# An antibody Fv against a Bacteroidota ribosomal subunit interface protein

This site on the Bacteroidota ribosomal subunit interface protein mixes acidic and basic side chains with a few exposed hydrophobic ones, across strands, loops and an adjoining helix. A binder has to cover the nonpolar surface while finding partners for the charges it buries.

Target sequence: MKVQMHSVHFDADQKLLDFIQKRLDKLETFYDRVTEGEVILKLNNKDGIANKTVEIKLLVPGATLFSQEDAPSFEAAADAASESLKRQITKHKEKILAH

Starting Fv: VH: EVQLVESGGGLIQPGGSLRLSCVVSGFDVGDDEMSWIRQAPGKGLEWVSVIKPSGNTNYADSVKGRFTISRDSSQNTLYLQMNSLRAEDTAVYYCARQDYPSWAWGQGTLVTVSS VL: DIQMTQSPSPLSASVGDRVTITCQASQDISNRLNWYQQKPGKAPKLLIHDATSLAAGVPSRFSGSGSGTDFTFTISSLQPEDIATYYCQQWLSAPYTFGGGTKVEIK

The two are predicted to dock like this:
């Protein structure tokens, strides 16, 4: 899927961006009606180990799905956000089928 | 229909403890970001804490180390454990669900910390 | 933490007036800003999300503009039922800080 990625106040390396792209491409194989994605990567400078944040928006027919997660690494945060979006996709598909 | 119902507020002395509850319905408490927001009498809104679907938490500096956010999926309930209460913790406490693009709010429960 | 500075506070206006409230973030928050209306004894109600998008069921006299650090909320023609306190909130990152609020009164 087409994904726009933004990092706030740091430069994300290509390996991280590729990791996130692969996770979102997996969601497209689960539901091929996902058209676009937007990802924001940021550091939350908090006293704590979960200071990396990933926000993901997915455009689907009739809705925008959204998840924002924190973790000690961007990869872990992206995995958590992707799992939330997978659950939301399942609920969205069930809503459509209930017609 | 989404509902959020807070309870557990009351009058407590400084240094005391209270646990607030927010029973939710119409969604699973573990599926969305859940926050506590408070409002002191006659004052503005202050965000207190969040628990994310992953289980990760974050706190306002004013409550860090004293308050603990948690949830119990089997009872579909969000909690705020408040320890070492101070007069400045006196407020109406709201629970809120971030259901992008919106936030759904409960009606609030009053906590009064006074001698 | 991201500081949200809201003005004016308070504000008096007549029915039919255009009302403008501003909110300034201490750092770039993109469009991750909400506007809320709160009436006495009630929980806040979402009016505007993502800085400019009108929430479902909210009258079109309410609007929002801005991005980055400077945001504006407008009531195009103040109605009696619009007497309330209005808050901005950034939600780019926790802590999800609020502005100080603007109490709108009819003079």
């Amino acid at each position: 899927m087409k994904v726009q990625m933004h990092s706030v106040h740091f430069d994300a390396d290509q390996k991280l961006l590729d990791f996130i792209q692969k996770r979102l491409d997996k969601l497209e194989t689960f539901y091929d009606r996902v058209t676009e994605g937007e990802v924001i990567l940021k550091l939350n400078n908090k006293d704590g180990i979960a200071n990396k944040t990933v926000e993901i928006k997915l455009l689907v027919p009739g809705a925008t799905l959204f998840s924002q997660e924190d973790a000690p690494s961007f990869e872990a945060a992206a995995d958590a956000a992707s799992e939330s979006l997978k659950r939301q996709i399942t609920k969205h598909k069930e809503k459509i089928l209930a017609h | 229909e989404v509902q959020l119902v807070e309870s557990g507020g009351g009058l407590i002395q400084p240094g005391g403890s209270l646990r607030l509850s927010c029973v939710v319905s119409g969604f699973d408490v573990g599926d969305d970001e859940m926050s506590w927001i408070r409002q002191a009498p006659g004052k503005g809104l202050e965000w207190v804490s969040v628990i994310k679907p992953s289980g990760n938490t974050n706190y306002a500096d004013s409550v860090k180390g004293r308050f603990t956010i948690s949830r119990d999926s089997s009872q579909n309930t969000l909690y705020l454990q408040m320890n070492s209460l101070r007069a400045e913790d006196t407020a109406v406490y709201y629970c809120a669900r971030q259901d992008y693009p919106s936030w759904a709010w409960g009606q609030g429960t009053l906590v009064t910390v006074s001698s | 933490d991201i500081q949200m500075t809201q003005s004016p506070s308070p504000l008096s206006a007549s029915v039919g007036d255009r009302v403008t409230i501003t909110c300034q973030a201490s750092q770039d928050i993109s469009n991750r800003l909400n506007w809320y209306q709160q009436k006495p004894g009630k929980a806040p109600k979402l009016l505007i999300h993502d800085a400019t998008s009108l929430a479902a069921g909210v009258p079109s006299r309410f609007s929002g503009s801005g991005s980055g650090t400077d945001f504006t909320f407008t009531i195009s023609s103040l109605q009696p039922e619009d007497i309330a306190t209005y808050y901005c909130q950034q939600w780019l990152s926790a802590p999800y800080t609020f502005g100080g609020g603007t109490k709108v009164e009819i003079k």

No assay backs this work: the structures and all effects on binding are model predictions. Binder residues are marked HC (heavy chain) or LC (light chain) and numbered sequentially along each chain; unmarked residues belong to the target. Each step is compared with the incumbent, the best design so far.

## The charged strand face and CDR-H2

Step 1, HC p.Asp31Glu + LC p.Arg32Asp, makes predicted binding much weaker. In the incumbent, HC Asp31 (CDR-H1) pairs with Lys91, and LC Arg32 (CDR-L1) forms salt bridges with Glu38 and Glu55. The variant has no reliable pose. An acid facing two glutamates is a likely cause, though the substitutions are not separated.

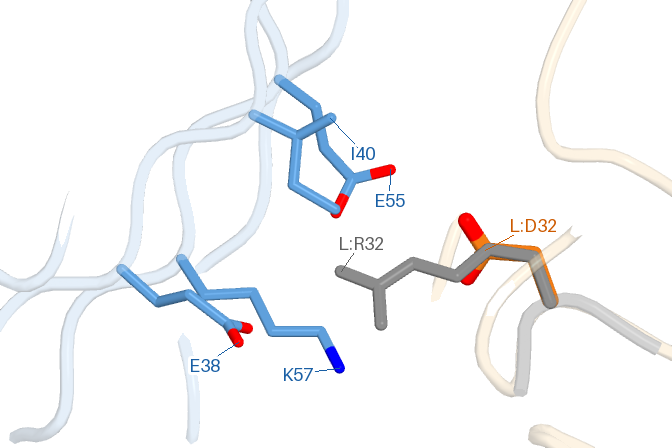
LC p.Arg32Asp overlaid on the earlier pose near Glu38, Glu55 and Lys57, with the old side chain gray, the new one orange and target residues blue. Only one of the repeated predictions is pictured each time, with dashes for its possible hydrogen bonds; the text goes by what most predictions agree on, which may be fewer bonds.

Step 2, HC p.Tyr100Asn + LC p.Leu92Asp, ranks far lower. HC Tyr100 (CDR-H3) hydrogen-bonds to Lys57 and lies against it, Thr64 and Phe66, while LC Leu92 (CDR-L3) rests on Lys42. Both replacements give up nonpolar surface, which may be why the model cannot place the variant with confidence.

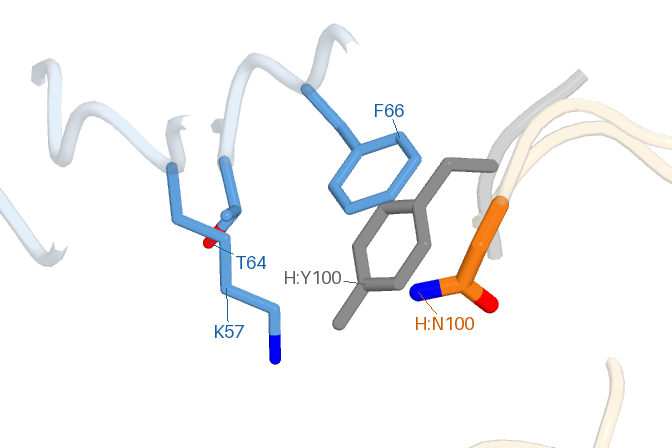
HC p.Tyr100Asn overlaid on the earlier pose beside Lys57, Thr64 and Phe66.

In step 3, HC p.Ser54Tyr + LC p.Ser93His is predicted to be strongly deleterious. HC Ser54 (CDR-H2) hydrogen-bonds to Glu69 through backbone and side chain, and LC Ser93 (CDR-L3) touches Lys42. Tyrosine may be too large for the serine's niche, but the docking is too uncertain to tell.

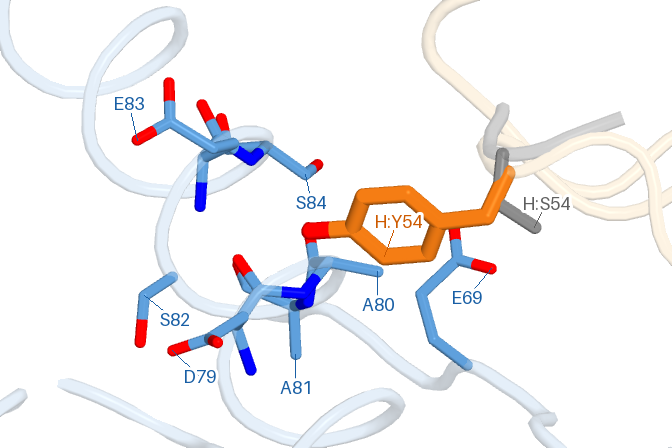
HC p.Ser54Tyr overlaid on the earlier pose near Glu69, Ala80 and Ser84.

Step 4, HC p.Pro53Thr + LC p.Ser93His, ranks lower. HC Pro53 only grazes Glu69 and Arg87, so replacing it might matter more for the shape of CDR-H2 than for contact. The histidine recurs from step 3, again with a partner and without a dependable pose, so its own effect is unknown.

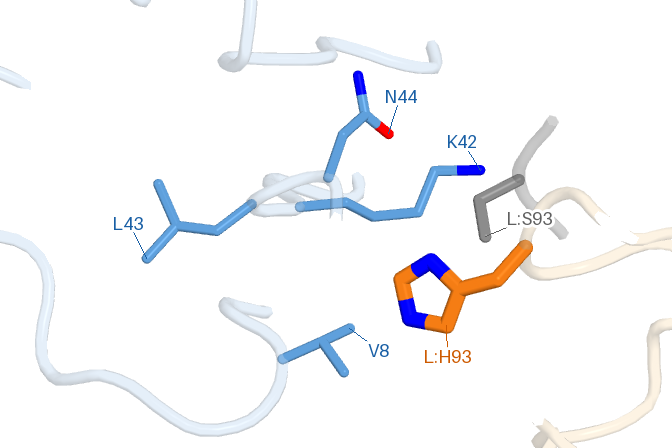
LC p.Ser93His with Lys42, Leu43 and Asn44.

With HC p.Asn58Tyr in step 5, predicted binding is weaker. The CDR-H2 asparagine merely brushes Lys46, and the tyrosine variant yields no trustworthy complex. The contacts do not explain the loss.

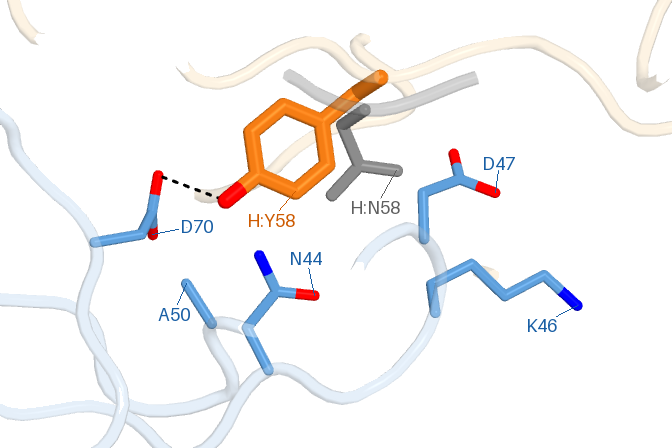
HC p.Asn58Tyr near Lys46, Asp47 and Asp70.

## CDR-L3 and the surrounding loops

Step 6, LC p.Leu92Phe + LC p.Ser93Trp, ranks far higher and becomes the incumbent. LC Phe92 keeps the packing and backbone hydrogen bond with Lys42, drops the backbone bond to Gln68 and reaches Val8. LC Trp93 extends from Lys42 to Leu43 and Asn44. Elsewhere, HC Asp28 gains a salt bridge with Lys91, while LC Arg32 comes near the like-charged Lys42. The rings plausibly help by covering the valine and the lysine's hydrocarbon stem, but the credit is shared.

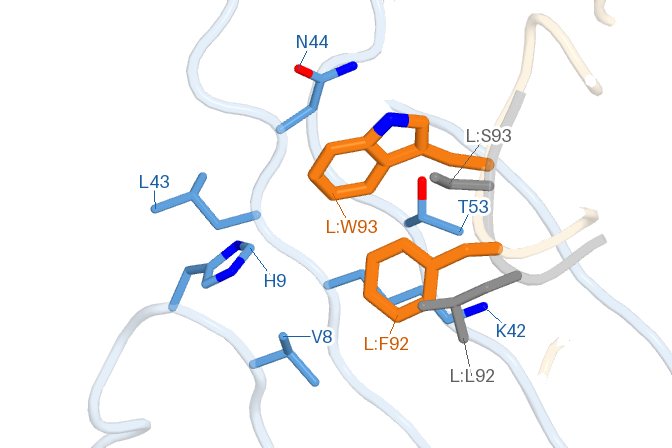
LC p.Leu92Phe + LC p.Ser93Trp with Val8, Lys42, Leu43 and Asn44.

Predicted binding is much weaker in step 7, HC p.Glu33Ser + HC p.Ser54Asn. HC position 33 (CDR-H1) hardly meets Gln68 before or after. HC Asn54 retains the backbone bond to Glu69 but loses the side-chain one, instead contacting Glu69 and Ala80 and bonding to the Asp70 backbone. That exchange does not readily account for so large a drop.

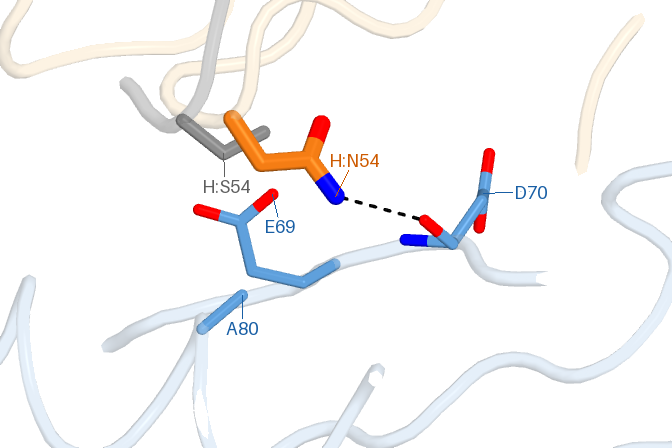
HC p.Ser54Asn with Glu69, Asp70 and Ala80.

Step 8, LC p.Arg32Tyr, is predicted to be strongly deleterious. Tyrosine removes a positive charge near Lys42 and Lys57, but it cannot form salt bridges with Glu38 and Glu55, and no convincing pose remains. This lone substitution suggests that pairing with the acids outweighs repulsion from the lysines.

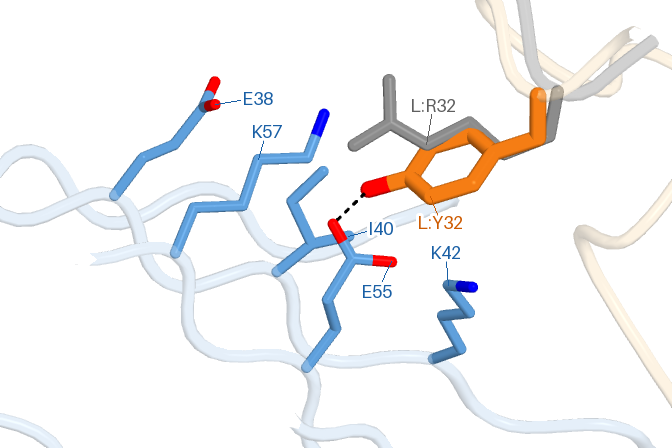
LC p.Arg32Tyr among Glu38, Lys42, Glu55 and Lys57.

Step 9, LC p.Arg32Gly + LC p.Phe92Ile, ranks far lower. Glycine leaves the two glutamates without their partner, and isoleucine removes the ring that covers Val8. The binding mode is unresolved; given step 8, losing the arginine could be enough.

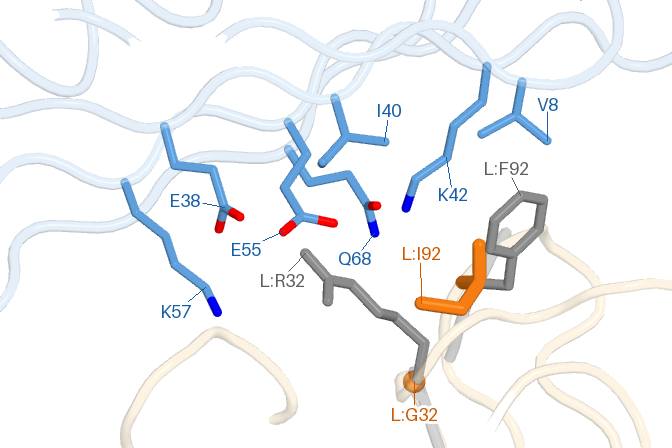
LC p.Arg32Gly + LC p.Phe92Ile overlaid on the earlier pose near Val8, Glu38, Lys42 and Glu55.

For step 10, HC p.Ser54Arg + LC p.Trp93Leu, predicted binding is weaker. HC Arg54 leans on Glu69 and Ala80, with neither the serine's hydrogen bonds nor a salt bridge in return. LC Leu93 holds Lys42 and Asn44 but misses Leu43. The HC Asp28 bridge to Lys91 and an HC Lys52 bond to the Gln68 backbone also go. Either substitution could be responsible.

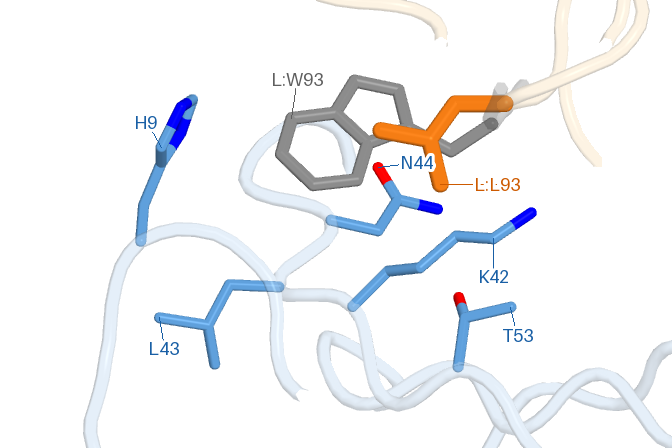
LC p.Trp93Leu with Lys42, Leu43 and Asn44.

Step 11, LC p.Phe92Val, is predicted to be deleterious. Valine preserves both the backbone bond and the packing at Lys42 but falls short of Val8. Reach therefore seems to matter here, beyond simply being hydrophobic.

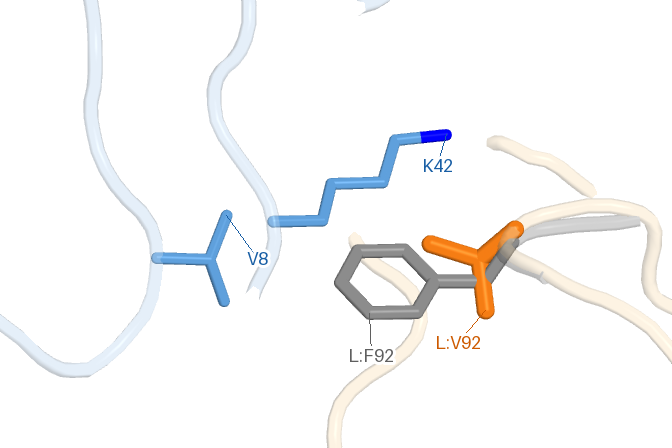
LC p.Phe92Val with Val8 and Lys42.

## Phe66 and the polar residues around it

Step 12, HC p.Tyr100Glu + LC p.Trp91Phe, ranks far lower. Both original rings lie on Phe66, the tryptophan arriving from CDR-L3. Glutamate could in principle pair with Lys57, yet the model finds no settled arrangement. Removing one ring and shrinking the other probably leaves Phe66 poorly covered.

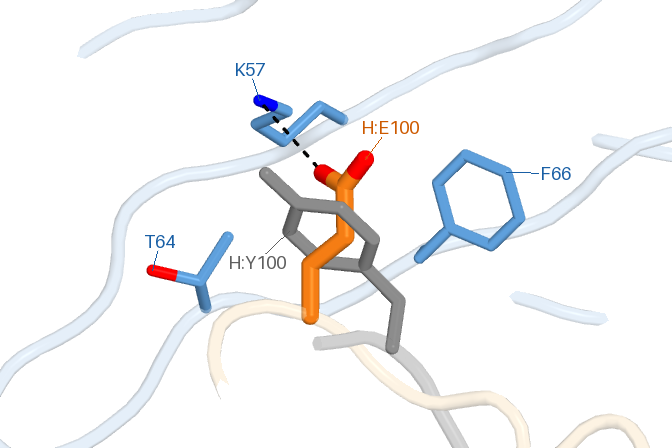
HC p.Tyr100Glu with Lys57, Thr64 and Phe66.

In step 13, HC p.Ser54Arg + LC p.Arg32Glu makes predicted binding much weaker. The serine that bonds to Glu69 is gone, and a negative charge replaces the partner of Glu38 and Glu55. Though the pose is uncertain, the result fits the other LC Arg32 replacements, all of which remove its positive charge.

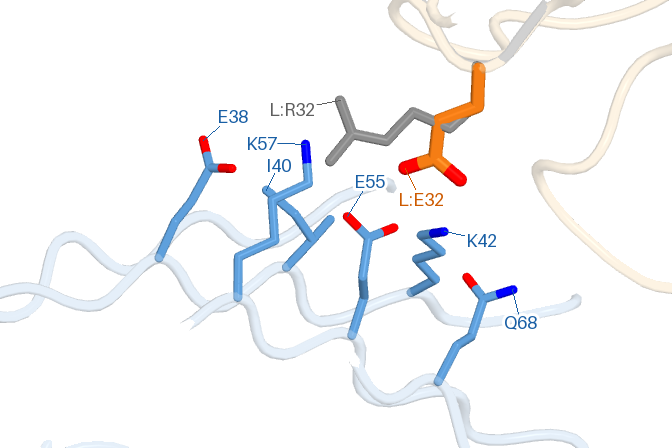
LC p.Arg32Glu overlaid on the earlier pose near Glu38, Lys42, Glu55 and Lys57.

Step 14, HC p.Glu33Asn + LC p.Trp93Thr, is predicted to be about neutral, and the incumbent stays. HC position 33 remains marginal to Gln68, while LC Thr93 only skims Lys42, Asn44 and Thr53. LC Asp1 loses a salt bridge with Lys46. New hydrogen bonds to Gln68, from HC Lys52 and the LC Trp91 and LC Phe92 backbones, may compensate. The tryptophan at LC position 93 thus appears replaceable in this pairing.

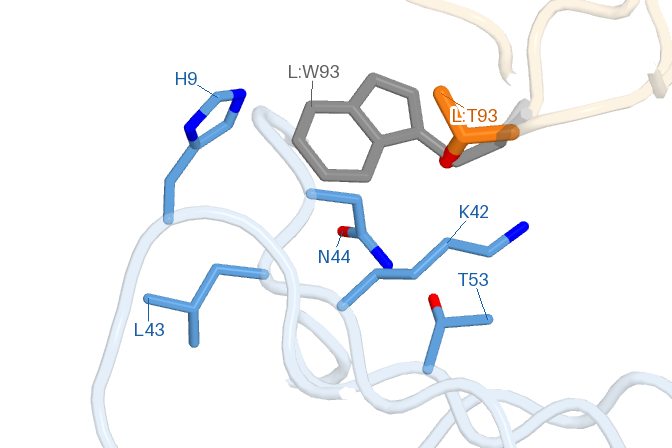
LC p.Trp93Thr with Lys42, Asn44 and Thr53.

## The Val8 strand and the helix

Step 15, LC p.Phe92Trp, gives stronger predicted binding and is carried forward. The larger indole keeps the Val8 and Lys42 contacts and adds Ile40, although LC Tyr96 loses its hydrogen bond to Gln68. The order of valine, phenylalanine and tryptophan suggests that broader coverage of this hydrophobic patch pays.

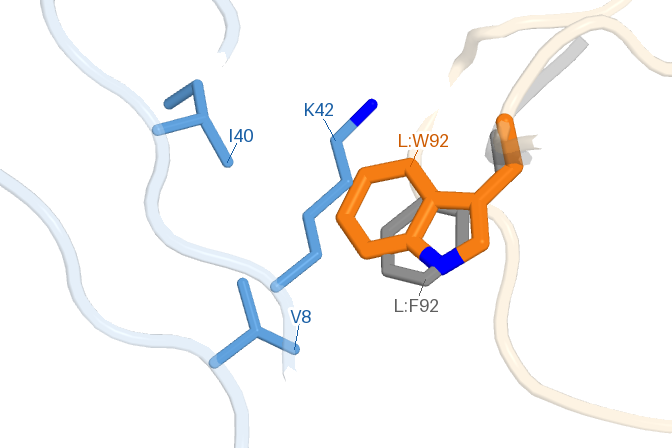
LC p.Phe92Trp with Val8, Ile40 and Lys42.

Step 16, LC p.Asp28Phe, ranks about level and is not kept. The CDR-L1 aspartate has no consistent target contact, whereas phenylalanine reaches Val8. Perhaps a second ring adds little because LC Trp92 already covers that valine.

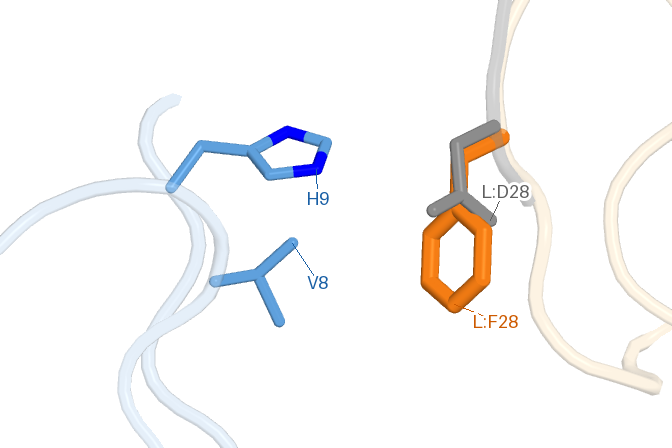
LC p.Asp28Phe near Val8 and His9.

Step 17, HC p.Pro53Phe + HC p.Gln98Arg, is predicted to be beneficial and becomes the incumbent. Where proline made only glancing contacts, HC Phe53 lies against helix residues Glu83 and Ser84 and bonds through its backbone to Glu69; unlike proline, it has an amide hydrogen to donate. HC Arg98 (CDR-H3) turns a faint touch on Phe66 into packing. The LC Tyr96 bond to Gln68 returns, while HC Asp28 loses Lys91, HC Asn56 its bond to the Asp70 backbone and HC Lys52 its packing on Glu69. Closer fit may explain the gain, but neither substitution is tested alone.

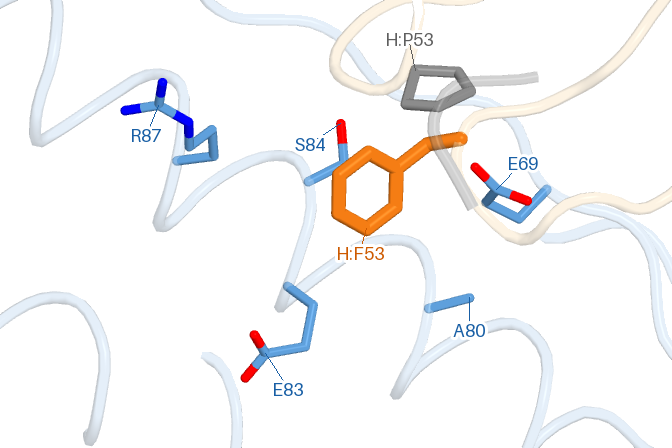
HC p.Pro53Phe with Glu69, Glu83, Ser84 and Arg87.

## The assembled interface

The best design carries HC p.Pro53Phe + HC p.Gln98Arg + LC p.Leu92Trp + LC p.Ser93Trp. It ranks far higher than the start, with a confidently predicted interface.

Final Fv: VH: EVQLVESGGGLIQPGGSLRLSCVVSGFDVGDDEMSWIRQAPGKGLEWVSVIKFSGNTNYADSVKGRFTISRDSSQNTLYLQMNSLRAEDTAVYYCARRDYPSWAWGQGTLVTVSS VL: DIQMTQSPSPLSASVGDRVTITCQASQDISNRLNWYQQKPGKAPKLLIHDATSLAAGVPSRFSGSGSGTDFTFTISSLQPEDIATYYCQQWWWAPYTFGGGTKVEIK

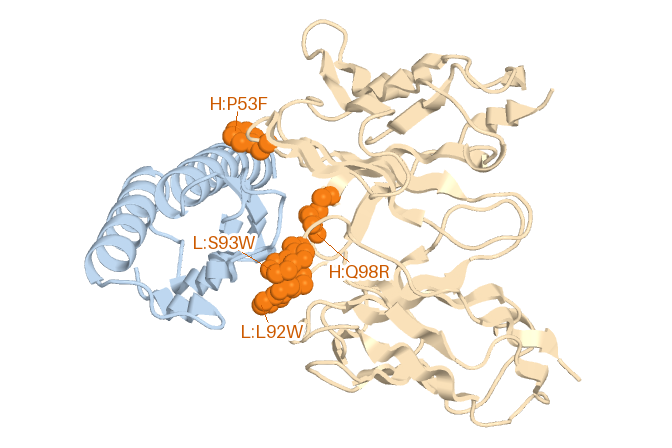
The whole final complex, with the target pale blue, the binder pale orange and side chains that differ from the start as orange spheres.

The predictions favor a large aromatic at LC position 92, spanning Val8, Ile40 and Lys42, and arginine at LC position 32, pairing with Glu38 and Glu55. These preferences have the clearest support, from single substitutions. LC Trp93 extends the covered surface but seems less essential.

On evidence from paired substitutions, the model also favors keeping HC Tyr100 and LC Trp91 around Phe66 and the small, hydrogen-bonding HC Ser54 at Glu69, and adding HC Phe53 at the helix together with HC Arg98 at Phe66. Salt bridges from HC Asp31 to Arg87 and Lys91, HC Lys64 to Asp47 and LC Asp50 to Lys57 round out the modelled interface, though none is tested in isolation.

The predictions argue against removing the positive charge at LC position 32, shrinking LC position 92, or trading HC Tyr100 for a smaller polar residue. Extra bulk is no general remedy: an aromatic is predicted to weaken binding at HC position 58 and to add nothing at LC position 28.